How can a small helical protein grip a surface where greasy side chains lie among lysines, an arginine and polar amides? It has to cover the nonpolar patches without stranding the polar groups beside them. The target here is an OsmC family peroxiredoxin from Brochothrix, and the binder is a 63-residue miniprotein.

Target sequence: MIELLPGKDGLEIALPEGKMVLKRDLGYSPVELTVVAVSACATYVLESILDKQHVTYEILKTTMTYERNEEKRANPIKSIDIIFEIRADESAHAKIQKATRLIAGNCPVIQTLDEDVEVIEEIVFVD

Starting binder: GSEAEDEREVERLMILGVSLAIHPGYSIEEAAVEVEAAARRTGNPRVFRAARRSFYDLFDLPQ

All structures and effects on binding are a prediction model's plausible guesses, not measurements. Each candidate is built from and compared with the baseline, the best design so far. Changes always refer to the binder.

Q: What does P24R/I28V/F55W do to the starting design?

A: Predicted binding is stronger, and this becomes the baseline. Val28 in helix 2 rests against target Lys52 as isoleucine did, while loop position 24 and helix 3 position 55 have no steady target contact before or after. Binder His23 gains a hydrogen bond to the target's Asn106 backbone, but no single change can be credited.

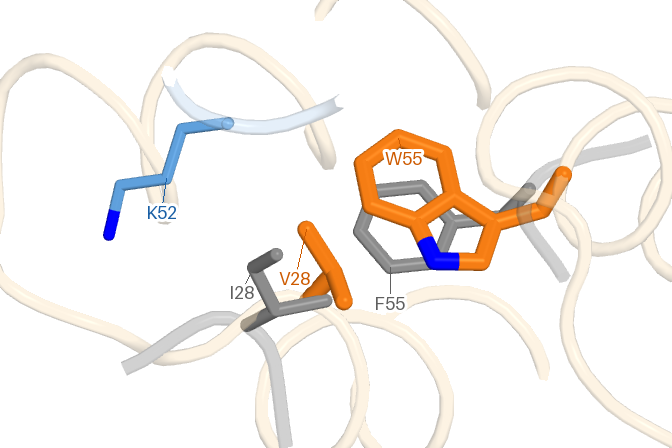
I28V and F55W with target Lys52; in close-ups, old side chains are gray, new ones orange and target residues blue. Throughout, dashed lines are the polar contacts of just the one model drawn; the text counts only contacts that most of the models share.

Q: How does I15L/A21V, in helix 1, compare?

A: It is a poorer predicted binder. Leu15 keeps its contacts with target Gly105 and Asn106 and adds Leu102. Val21 presses on target Lys52, but the backbone hydrogen bonds from binder positions 21 and 26 to that lysine disappear. The branched side chain may obstruct a close approach.

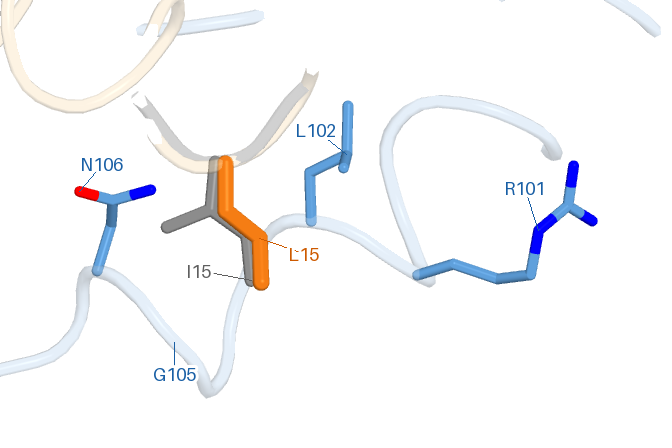
I15L with target Leu102, Gly105 and Asn106.

Q: What follows from E11K/A21Y/L58P?

A: Binding is much less likely, by the model, which finds no reliable placement. Leu58 in helix 3 had touched target Lys98, Ala99 and Leu102, and proline could disrupt both that packing and the helix. Tyr21 adds bulk near target Lys52, and Lys11 puts positive charge near target Arg101.

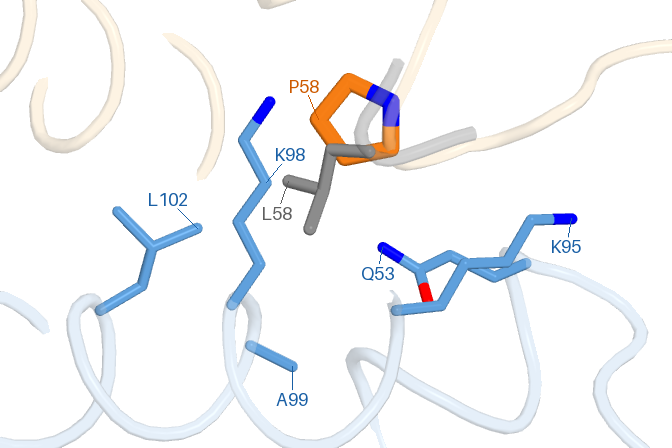
L58P with target Gln53, Lys98, Ala99 and Leu102.

Q: And A21D/F59Q/D60W?

A: Predicted binding is far weaker, with no trustworthy docking. The candidate gives up the Phe59 ring, which lay against target Lys52 and Gln53, and the salt bridge from loop residue Asp60 to target Lys95. Either loss, or the new charge at 21, could be responsible.

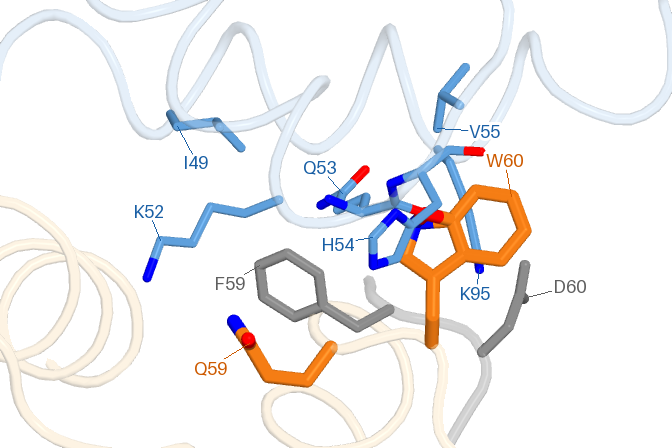
D60W and F59Q with target Lys52, Gln53 and Lys95.

Q: What is the effect of I22S/Y26D?

A: This is a much poorer predicted binder. Ile22 in helix 1 covered target Ser48 and Ile49, whereas serine only hydrogen-bonds to Ser48. Loop position 26 loses its backbone bond to target Lys52 and now just grazes it. One polar contact seems poor compensation for these losses.

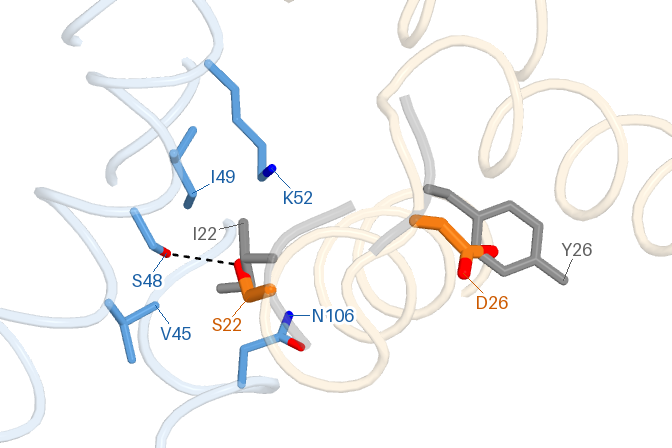
I22S and Y26D with target Ser48, Ile49 and Lys52.

Q: How does V18I/A21M fare?

A: Predicted binding weakens. Ile18 in helix 1 meets target Ile49, Leu102 and Asn106 as valine did. Met21 leans on target Lys52, and the backbone bonds from binder positions 21 and 26 vanish, as they did with Val21, again suggesting crowding. Binder His23 also loses its hydrogen bond, although Glu11 gains a salt bridge to target Arg101.

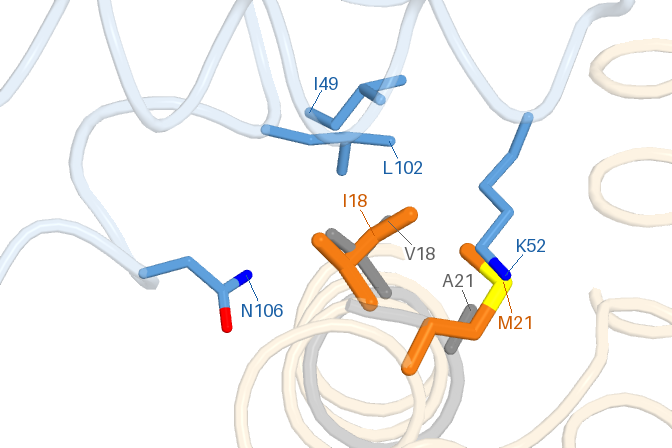
V18I and A21M with target Ile49, Lys52, Leu102 and Asn106.

Q: What about I15M/S19G/D60E?

A: The candidate is less likely to bind, by the model. Met15 adds contact with target Leu102, Gly19 retains the backbone bond to target Asn106, and Glu60 still pairs with target Lys95. The contacts do not explain the decline, though glycine may loosen helix 1.

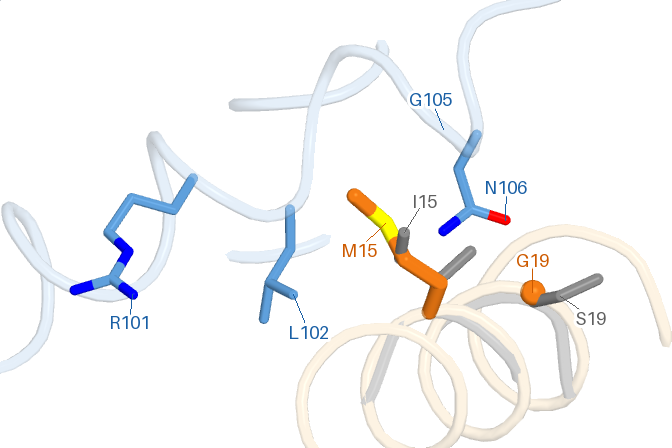
I15M and S19G with target Leu102, Gly105 and Asn106.

Q: Where does I15H/I22W lead?

A: To far weaker predicted binding and an uncertain arrangement. Ile15 lay against target Gly105, and Ile22 against target Ser48 and Ile49. A polar ring and a very large ring may fit these surfaces badly.

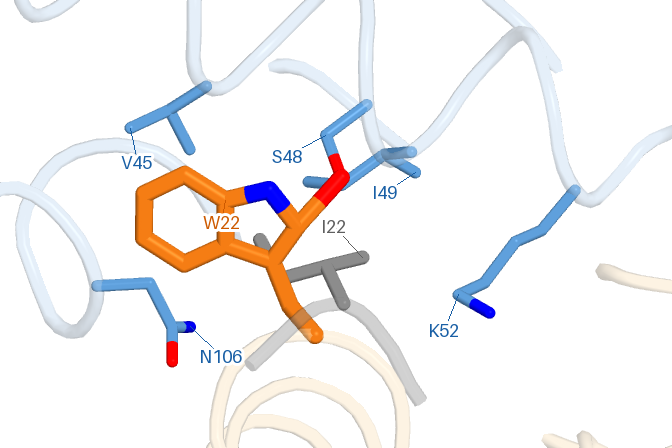
I22W with target Ser48, Ile49 and Lys52.

Q: What happens with A21V/F59N?

A: Binding becomes much less likely in the model, and no dependable complex emerges. An earlier Val21 candidate still docked, so suspicion falls on Asn59. Its small amide probably cannot replace phenylalanine against the carbon chains of target Lys52 and Gln53.

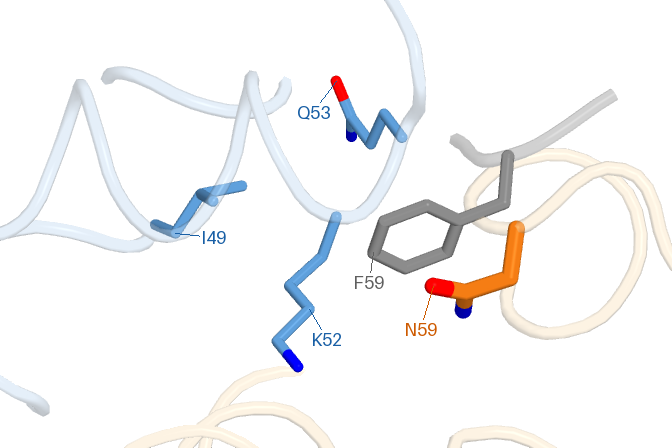
F59N with target Ile49, Lys52 and Gln53.

Q: How does S19T/V28Q perform?

A: Predicted binding is much weaker. Thr19 keeps the backbone bond to target Asn106 and adds another hydrogen bond, while Gln28 trades packing on target Lys52 for a bond to its backbone. The contacts hardly explain so large a drop, but polar groups pay to shed water, so extra hydrogen bonds need not help.

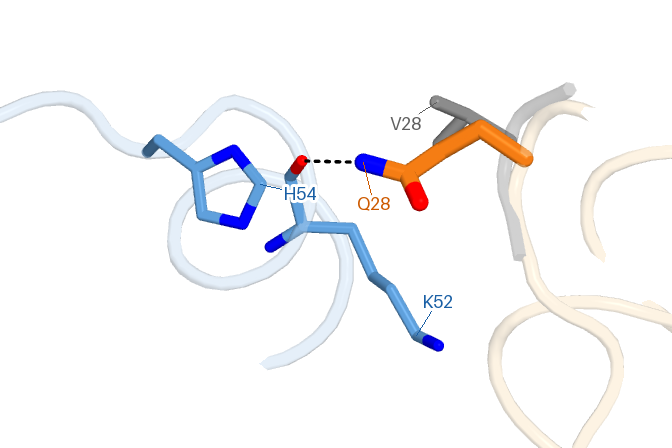
V28Q with target Lys52 and His54.

Q: What comes of M14P/I15R/H23E, all in helix 1?

A: A far poorer predicted binder, which the model cannot place with confidence. Met14 had touched target Leu102, Ile15 target Gly105, and His23 the target's Asn106 backbone. Proline may break the helix, and the other changes put charges on this contact face.

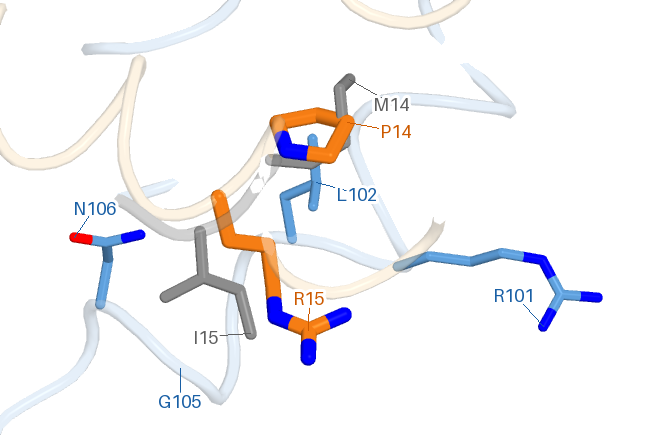
I15R and M14P laid onto the baseline's pose, with target Leu102, Gly105 and Asn106.

Q: And I22V/D57L/D60N?

A: The model finds binding much less likely and offers no convincing pose. Valine shortens the side chain that covered target Ser48 and Ile49. The other changes remove negative charges near target Lys95 and Lys98, including the Asp60 salt bridge. Packing and charge may both contribute.

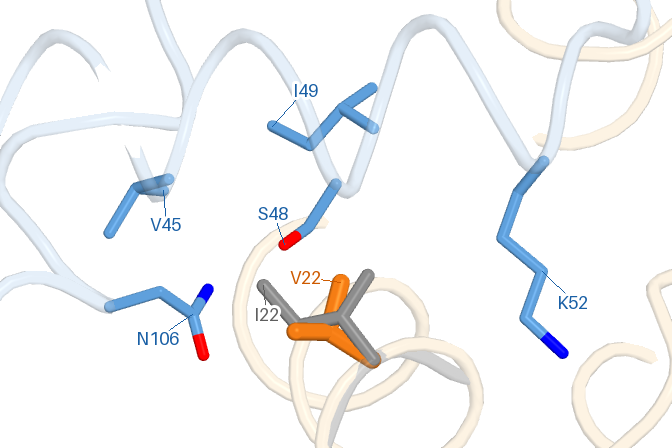
I22V laid onto the baseline's pose, with target Ser48 and Ile49.

Q: What does H23Y/Y56K do?

A: It is a better predicted binder and becomes the baseline. Tyr23 keeps histidine's hydrogen bond to the target's Asn106 backbone and also packs against that residue. Position 56 in helix 3 makes no steady target contact either way. Tyrosine is the likelier cause, though the changes are not separated.

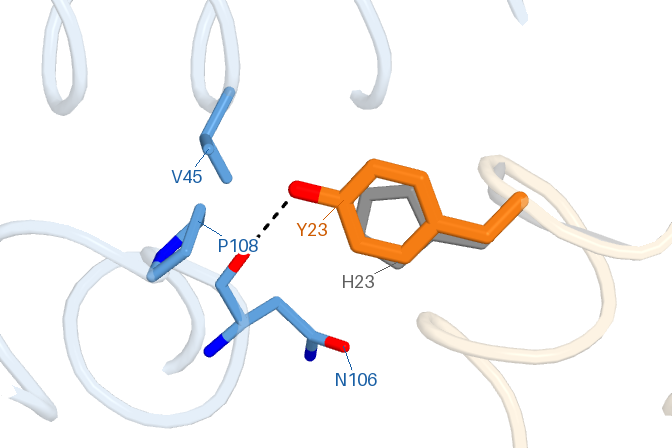
H23Y with target Val45, Asn106 and Pro108.

Q: How does A37R/D57E compare?

A: Predicted binding is about the same, so the baseline stays. Position 37 in helix 2 remains out of steady contact, and Glu57 in helix 3 only brushes target Lys95 and Lys98, as aspartate did.

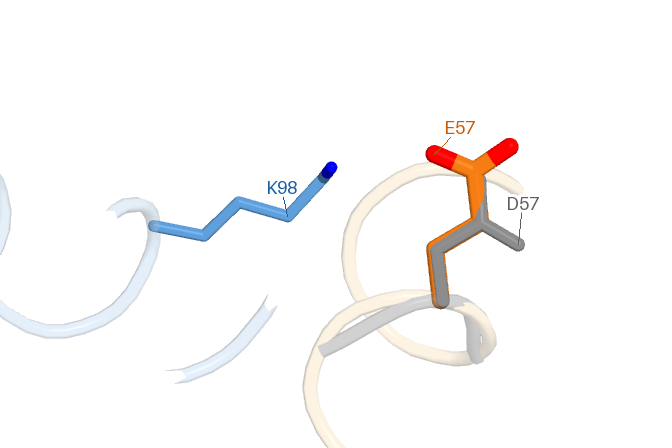
D57E with target Lys98.

Q: What results from E11L/L16F/Y23H?

A: Predicted binding is weaker. In this baseline Glu11 forms a salt bridge with target Arg101, which leucine replaces with simple packing. His23 keeps the hydrogen bond but loses tyrosine's packing on target Asn106. Position 16 has no steady target contact in either form.

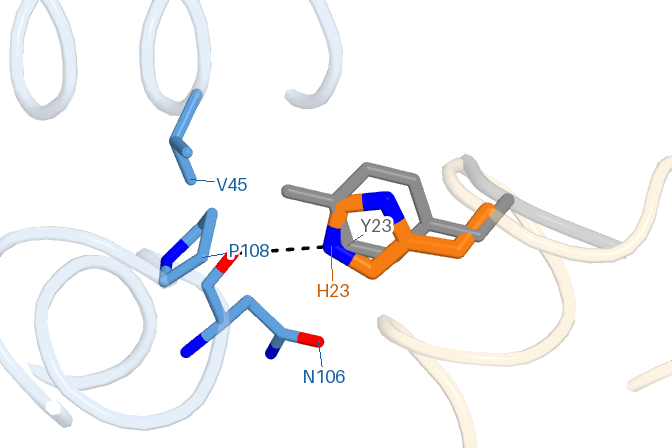
Y23H with target Val45, Asn106 and Pro108.

Q: What about E3P/E11L/Y23H?

A: This too is a poorer predicted binder. The same salt bridge and ring packing are lost, while position 3 stays clear of the target. The repeat implicates the shared E11L/Y23H pair without showing which change matters more.

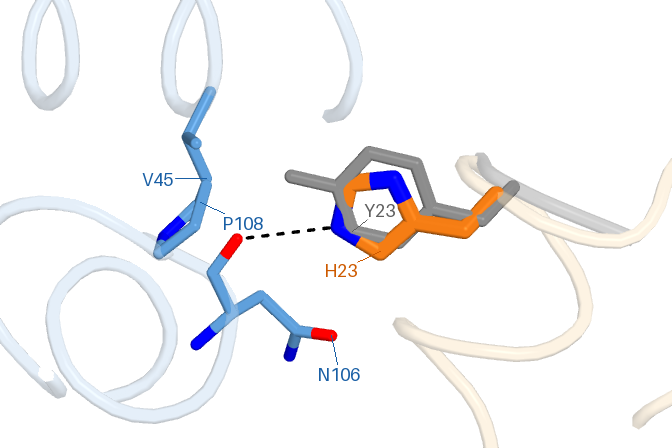
Y23H beside target Asn106 and Pro108.

Q: How does E3P/S54D/D57E fare?

A: Predicted binding is essentially unchanged, and the baseline is kept. Positions 3 and 54 make no steady target contact. Glu57 now forms a salt bridge with target Lys98, but an ion pair at the rim may add little because water competes for both charges.

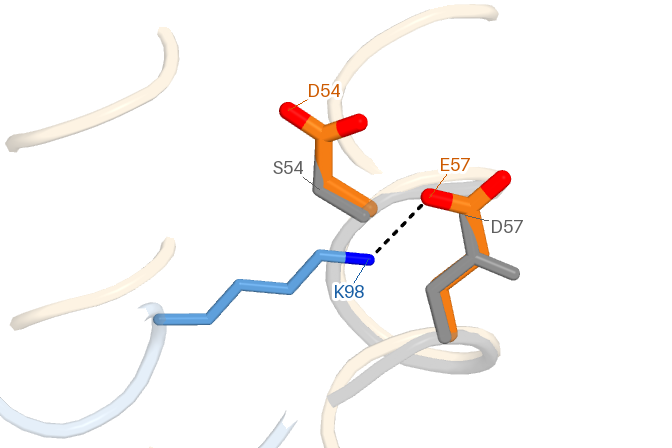
D57E and S54D with target Lys98.

Q: What is the effect of S54A/D57E/L58F?

A: The candidate is less likely to bind, by the model. Phe58 keeps leucine's contacts and adds packing on target Ile49 and Gln53, but binder Ile22 loses Ile49 and binder Asp60 stops packing on target Lys95. Ala54 and Glu57 contribute little or no contact. Since D57E appeared in two neutral candidates, the ring may be displacing its neighbours.

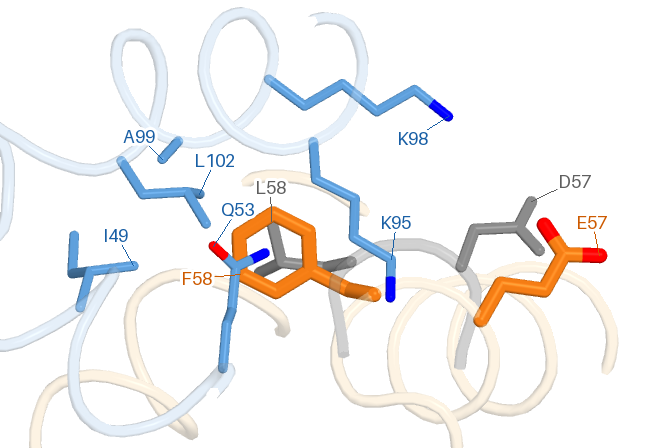
L58F and D57E with target Ile49, Gln53, Lys98 and Leu102.

The best design overall carries H23Y/P24R/I28V/F55W/Y56K. Its predicted binding is far stronger than the starting design's, and its interface is modelled with confidence.

Final binder: GSEAEDEREVERLMILGVSLAIYRGYSVEEAAVEVEAAARRTGNPRVFRAARRSWKDLFDLPQ

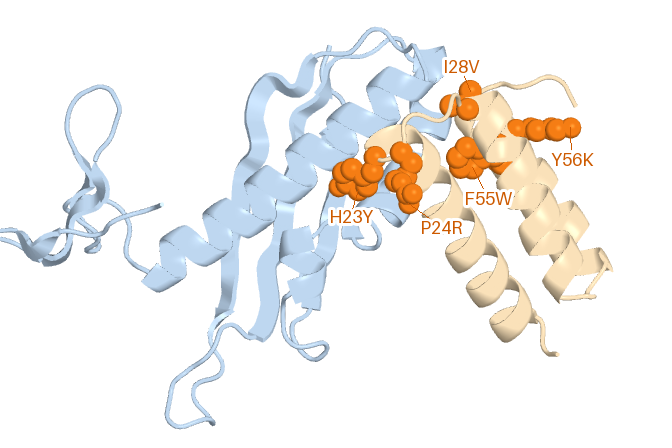
The final complex, with the target pale blue, the binder pale orange and side chains that differ from the start as orange spheres.

What does this target want? Most changes came in groups, so the lessons are inferences. The predictions favor a closely fitted nonpolar face: binder Met14, Ile15, Val18, Ile22 and Leu58 covering target Ser48, Ile49, Leu102 and Gly105. Around target Lys52, they favor a small Ala21, which leaves room for backbone hydrogen bonds from positions 21 and 26, with nonpolar Val28 and aromatic Phe59 alongside. Target Asn106 appears best served by binder Ser19 and by Tyr23, which both packs and hydrogen-bonds. Acidic binder residues at 11 and 60 complement target Arg101 and Lys95.

The predictions disfavor proline in the contacting stretches of helix, extra bulk at 21 or 58, resizing Ile22, and polar replacements at 15, 22, 28 or 59. Added contacts alone are a poor guide to predicted binding, especially when existing ones are lost in exchange.